Substitutions in a minibinder for a DjlA N-terminal domain-containing protein

The target is a co-chaperone DjlA N-terminal domain-containing protein from Sandaracinus amylolyticus, or possibly one domain of it: MLDDRLTADERRALLFLMTSVALADGKLSDSEVRFVQRLALPVGIEVGELLAMVDEAHEGELCARLARPVAARIAVLELLRLAHVDDVYTHVEEAAIHELATRLGVDLARVEKLESWVRREWQLLSEGRRLVDEG

The starting design is a 74-residue minibinder: SMKEKMEELTKEAVKIIERYEDVFDKPEDQVQFIINFVKRFAGEPLTEEDMELLRKMAIEAAEEYEKKRKARNQ

A model of the two together, with the target as the first chain:
Amino acid sequence: MLDDRLTADERRALLFLMTSVALADGKLSDSEVRFVQRLALPVGIEVGELLAMVDEAHEGELCARLARPVAARIAVLELLRLAHVDDVYTHVEEAAIHELATRLGVDLARVEKLESWVRREWQLLSEGRRLVDEG
Amino acid sequence: SMKEKMEELTKEAVKIIERYEDVFDKPEDQVQFIINFVKRFAGEPLTEEDMELLRKMAIEAAEEYEKKRKARNQ
């Protein structure tokens, strides 16, 4: 679930940004679609609508809705989680996230710290899953 | 040509719709997604003539997809 410190408008804006990142290279992985779907369903937003309307929601306006420093940092964190969901982080996705982080006012040093944390989080989740699955 | 590019991108967009059929359950979302996908990846701005052709292509492609989907589910 998205951080409960986000308002409804901030959550919607973030879901559109996630969809834009997922489409950055013209390919849409199942892991990315399901990641966005899992975050969108509890707030009543359909992924089909996000995909259909992603270019109608201007990135500048979406970033402006996330201008609160905490919201902007949560957004970068979730964008990084999306990009790492299938253990493949493309140069196109990296470029898109770095550009969005700049627009959101989150400096590169913080982006790098958040990315490092996401990689460790994913490693811990994978380890936990393995311990459950192993015999 | 731009027409050939739009045809190729339309086919790519339909492949995405087919892969995520459960997500694309509304025909209007299918048409809008095809249009926006082609515009996003065309590599250059589309002329008004290109846009008119694209809208027609997107409607036809979504209709053909829906016919195939409905036939598959009968």

The site combines nonpolar target residues such as Leu28, Val33, Leu51 and Ala52 with exposed backbone around Gly26 and acidic residues including Asp30, Glu46 and Asp55. The binder meets it with its second helix and the loop just before. The structures here are computed, and each change in binding is a prediction rather than a measurement. Every step makes one substitution in the baseline, the best design so far.

1. What happens with valine in place of the binder's Gln32, a second-helix residue that rests against the target's Ala52? Result: The variant comes out behind in the prediction, so glutamine stays. Valine still touches Ala52, and the binder's Arg40 gains contact with the target's Val54. These contacts do not explain the setback, though valine's branched side chain may suit the helix less well.

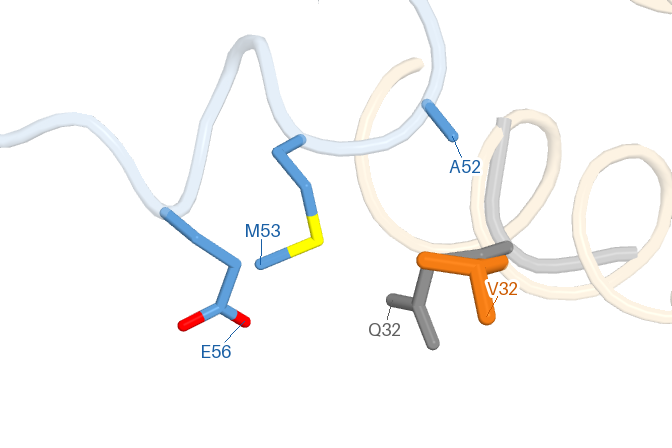
Valine in place of Gln32 near the target's Ala52, Met53 and Glu56, with the old side chain gray, the new one orange and target residues blue. In every panel, a dashed line is a polar contact in that particular model; the text counts only contacts that most of the models share.

2. Tyr20, in the binder's loop, hydrogen-bonds to the target's backbone at Leu28, Ser29 and Asp30 and lies against Leu28, Asp30 and Val33. How does histidine in place of Tyr20 fare? Result: This design is more likely to bind, by the model, and becomes the baseline. Histidine keeps the same packing and the Leu28 bond. Elsewhere, the binder's Ile16 meets Leu28, and its Arg19 and Lys26 form salt bridges with the target's Asp30 and Glu49, respectively. The smaller ring may let its neighbours settle closer while still holding the backbone.

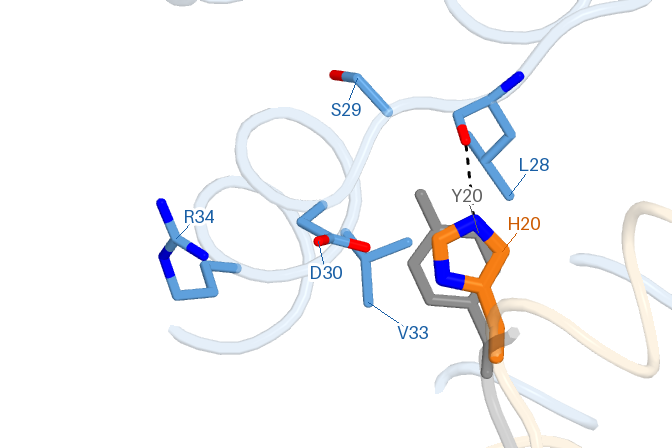
Histidine in place of Tyr20, with the target's Leu28, Ser29, Asp30 and Val33.

3. What about glutamate in place of Phe37, which extends from the binder's second helix to cover the target's Gly26? Result: It falls far behind in the prediction and is dropped. The model finds no reliable placement for the binder. Glycine leaves flat backbone open to a ring, and a negative charge is probably costly to bury there, so close to the target's Asp25.

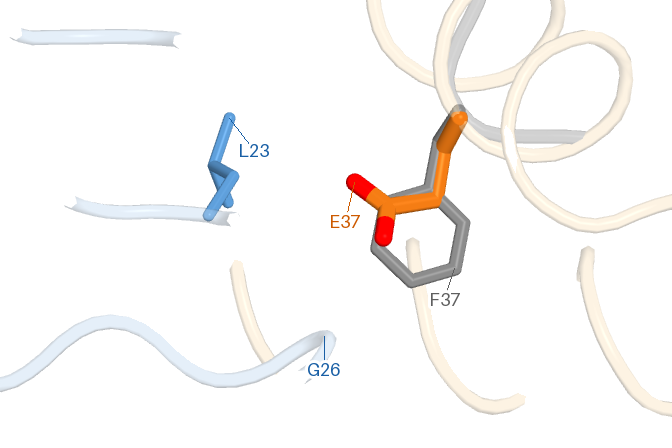
Glutamate in place of Phe37, overlaid on the baseline's pose, with the target's Leu23 and Gly26.

4. How does a neutral side chain do over the target's Gly26, with glutamine in place of the binder's Phe37? Result: Binding is less likely, by the model, and phenylalanine remains. Glutamine only grazes the target's Leu23 and Gly26, and the binder's Arg40 loses its bond to the backbone of the target's Ser20. Charge therefore seems not to be the whole problem, and the broad nonpolar ring probably matters in itself.

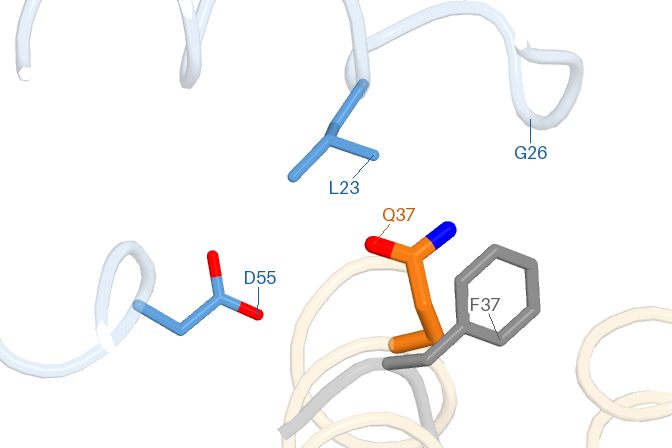
Glutamine in place of Phe37, with the target's Leu23, Gly26 and Asp55.

5. Asn36, on the binder's second helix, hydrogen-bonds to the backbone of the target's Ala52 and touches its Val54. What does tryptophan in place of Asn36 do? Result: The prediction puts it far behind, so asparagine is kept. No dependable bound arrangement emerges. A large ring probably cannot fit where a short amide reaches the target's backbone.

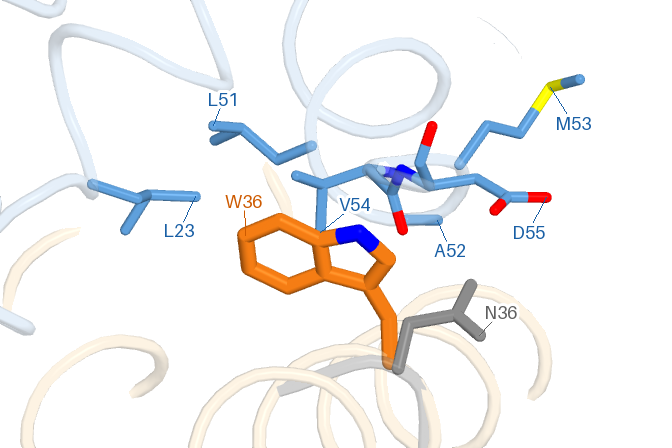
Tryptophan in place of Asn36, overlaid on the baseline's pose, with the target's Leu23 and Leu51 through Asp55.

6. What follows from leucine in place of Phe33, a second-helix binder residue nestled against the target's Leu23, Leu51 and Ala52? Result: The two designs come out about level in the prediction, and the baseline stands. Leucine reaches only Ala52, but the binder's Phe24 picks up the target's Leu28 and Gly48. That neighbouring ring may make up for the lost packing.

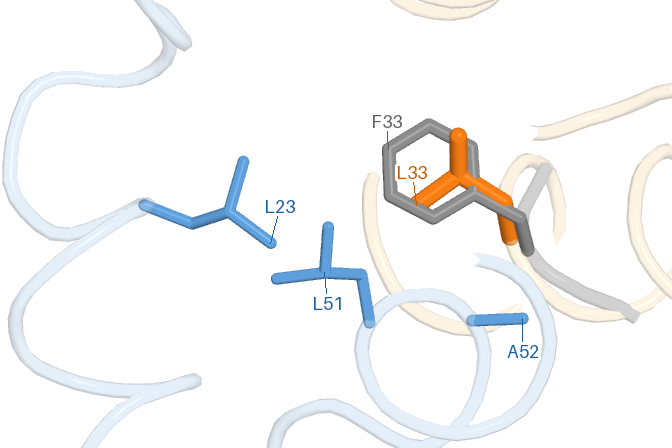
Leucine in place of Phe33, with the target's Leu23, Leu51 and Ala52.

7. Arg40, farther along the binder's second helix, hydrogen-bonds to the side chain and backbone of the target's Ser20 and leans on Ser20 and Val54. How does tyrosine in place of Arg40 compare? Result: The variant is far less likely to bind, by the model, and is set aside. Its position on the target is too uncertain to assign contacts. A rigid, neutral ring may be a poor replacement for a flexible positive chain near the target's Asp55 and Glu56.

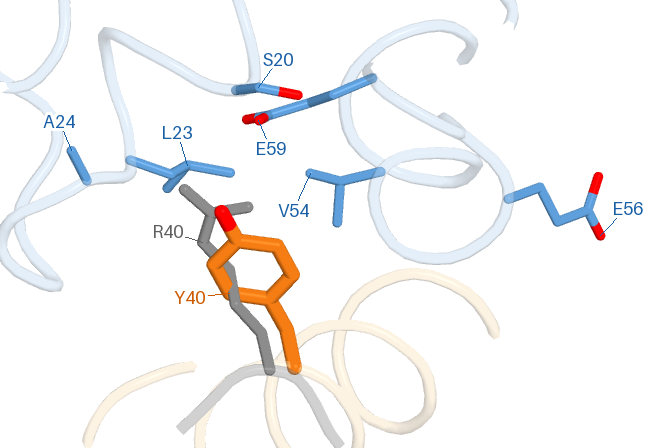
Tyrosine in place of Arg40, with the target's Ser20, Leu23, Val54 and Glu56.

8. And lysine in place of the binder's Arg40, the partner of the target's Ser20 and Val54? Result: Predicted binding is about unchanged, and arginine stays. Lysine gives up the Ser20 bonds and lies against the target's Asp55. This suggests that a long, positive side chain matters more here than those particular bonds.

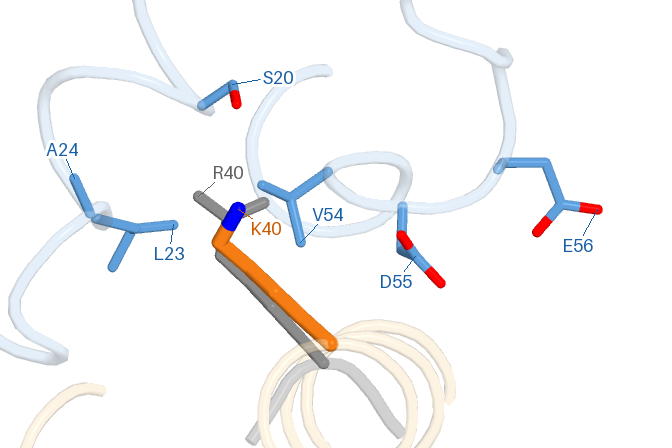
Lysine in place of Arg40, with the target's Ser20, Val54, Asp55 and Glu56.

9. What is the effect of threonine in place of Phe37, the binder's ring over the target's Gly26? Result: It comes out far behind in the prediction and is not kept. Threonine makes no consistent contact with the target, and the binder's Arg40 loses its backbone bond to the target's Ser20. The side chain is probably too short to span the gap and, like glutamate and glutamine, lacks a broad nonpolar face.

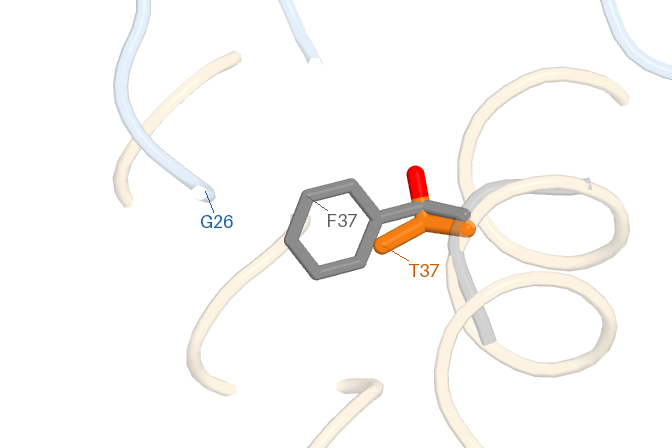
Threonine in place of Phe37, with the target's Gly26.

10. His20, in the binder's loop, bonds to the backbone of the target's Leu28 and sits against Leu28, Asp30 and Val33. What happens with phenylalanine in place of His20? Result: By the model, the variant is less likely to bind, so histidine is retained. Phenylalanine touches the same residues but cannot make the hydrogen bond. The binder's Arg19 now bonds to Leu28, while its Ile16 loses contact there. Taken with tyrosine, this suggests a preference for a ring that is both compact and able to hydrogen-bond.

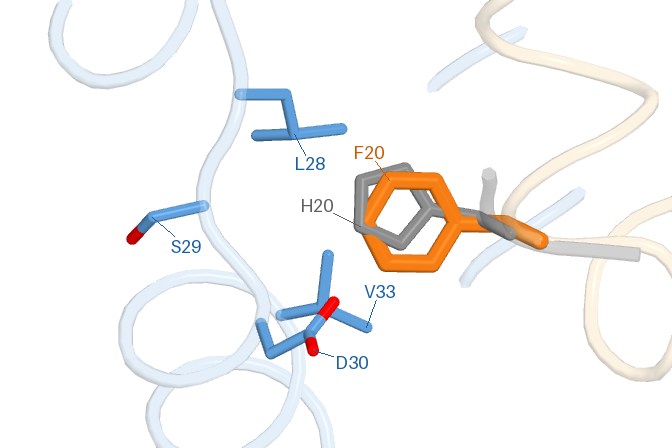
Phenylalanine in place of His20, with the target's Leu28, Ser29, Asp30 and Val33.

11. How does the design respond to tryptophan in place of Phe33, where the binder meets the target's Leu23, Leu51 and Ala52? Result: Binding becomes far less likely, by the model, and the baseline is unchanged. The binder cannot be placed with any certainty. A space that accepts phenylalanine or leucine may be too tight for a double ring.

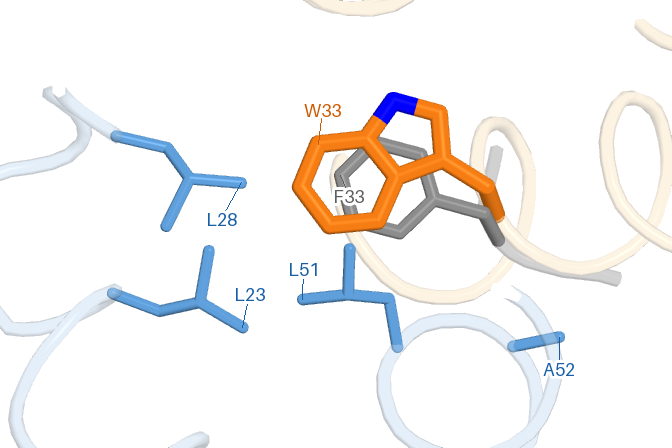
Tryptophan in place of Phe33, with the target's Leu23, Leu28, Leu51 and Ala52.

12. What about proline in place of the binder's Phe33, facing that same target patch of Leu23, Leu51 and Ala52? Result: This variant lands far behind in the prediction and is discarded. The model gives no trustworthy complex. Proline lacks the backbone hydrogen that a helix uses for bonding, so it probably distorts the second helix as well as removing nonpolar bulk.

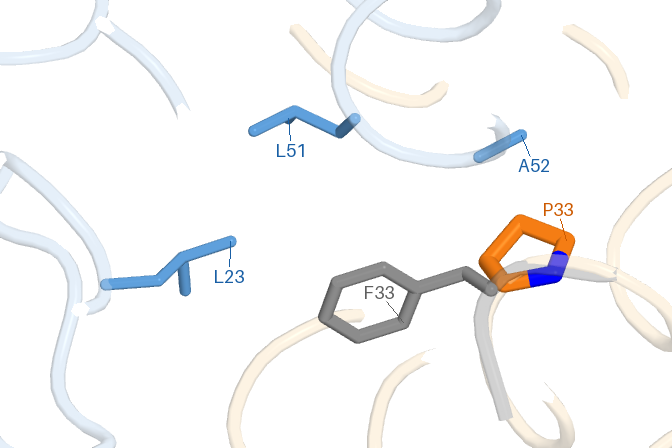
Proline in place of Phe33, overlaid on the baseline's pose, with the target's Leu23, Leu51 and Ala52.

13. Asp29, early in the binder's second helix, touches the target's Gly48, Glu49 and Ala52. What does tryptophan in place of Asp29 do? Result: It comes out ahead in the prediction and becomes the baseline. Tryptophan keeps those contacts and extends to the target's Glu46, although the binder's Lys26 loses its salt bridges to Glu46 and Glu49. Covering the open surface at Gly48 and removing a negative charge from an acidic area probably outweigh that loss.

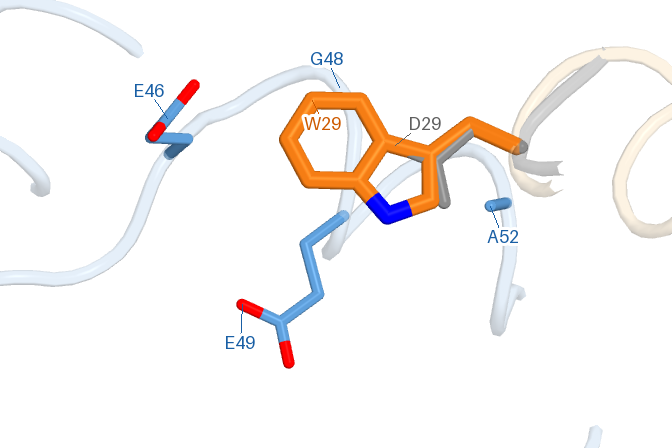
Tryptophan in place of Asp29, with the target's Glu46, Gly48, Glu49 and Ala52.

14. The binder's Gln32 now hydrogen-bonds to the target's Glu56 as well as touching Ala52. How does tryptophan in place of Gln32 fare? Result: The model rates it far less likely to bind, and glutamine stays. No convincing bound position is found. The ring may crowd the target around Ala52 and forfeit the polar link.

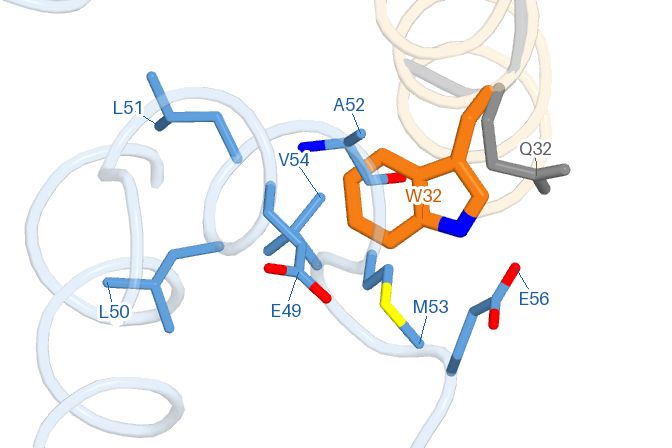
Tryptophan in place of Gln32, overlaid on the baseline's pose, with the target's Glu49 through Val54 and Glu56.

15. What does valine in place of the binder's Gln32 do on this baseline, where glutamine engages the target's Ala52 and Glu56? Result: It comes out far behind in the prediction and is dropped. Valine keeps Ala52 but cannot bond to Glu56, and the binder's Val23 and Phe33 lose the target's Val33 and Leu23, respectively. The setback is larger than in step 1, perhaps because there is now a hydrogen bond to lose.

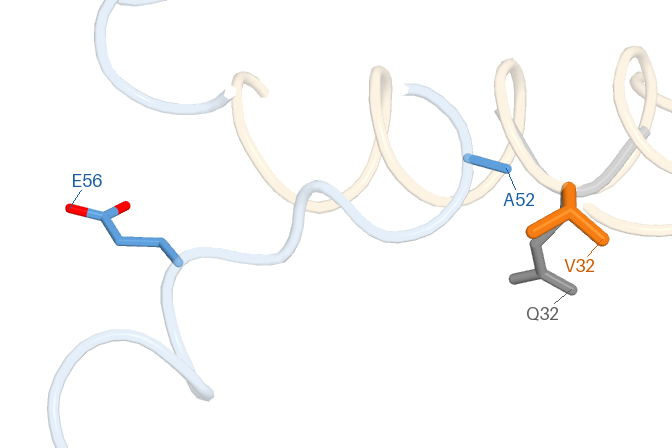
Valine in place of Gln32, with the target's Ala52 and Glu56.

16. With Trp29 in the binder, what comes of glutamine in place of Phe37, which still covers the target's Gly26? Result: The variant is less likely to bind, by the model, so phenylalanine remains. Glutamine again just brushes the target's Leu23 and Gly26, and the binder's Gln32 and Asn36 lose their bonds to the target's Glu56. The ring may help hold the helix where its polar neighbours can reach their partners.

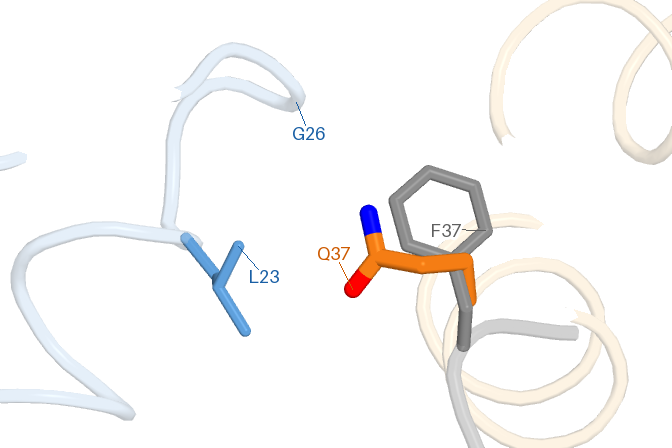
Glutamine in place of Phe37, with the target's Leu23 and Gly26.

The best design overall is that of step 13, with histidine in place of Tyr20 and tryptophan in place of Asp29. It comes out far ahead of the start in the prediction, and its interface is modelled with confidence.

Its sequence is: SMKEKMEELTKEAVKIIERHEDVFDKPEWQVQFIINFVKRFAGEPLTEEDMELLRKMAIEAAEEYEKKRKARNQ

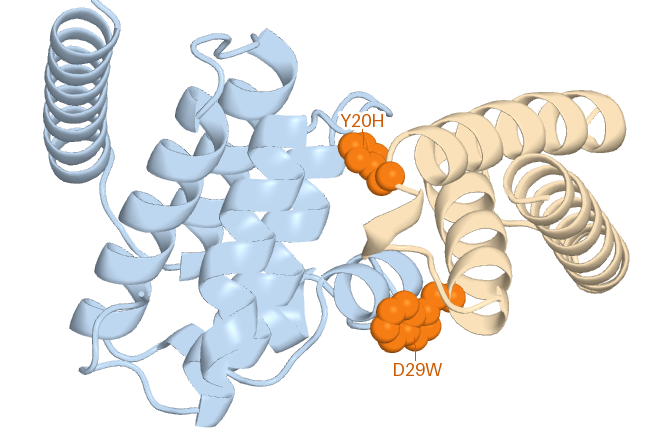
The whole final complex, with the target pale blue, the binder pale orange and the changed side chains, His20 and Trp29, as orange spheres.

What does this target want from a binder? The predictions favor a helix that lays broad rings over the target's glycines, with tryptophan at binder position 29 on Gly48 and phenylalanine at 37 on Gly26. Between them, position 33 suits a moderately sized nonpolar residue, phenylalanine or leucine, beside the target's Ala52.

They also favor particular polar partners. Histidine at binder position 20 holds the target's Leu28 backbone, glutamine at 32 and asparagine at 36 engage its Ala52 and Glu56, and arginine or lysine at 40 sits beside its Asp55. They disfavor polar or short side chains at binder position 37, phenylalanine at 20, valine at 32, proline at 33, tyrosine at 40, and tryptophan at 32, 33 or 36.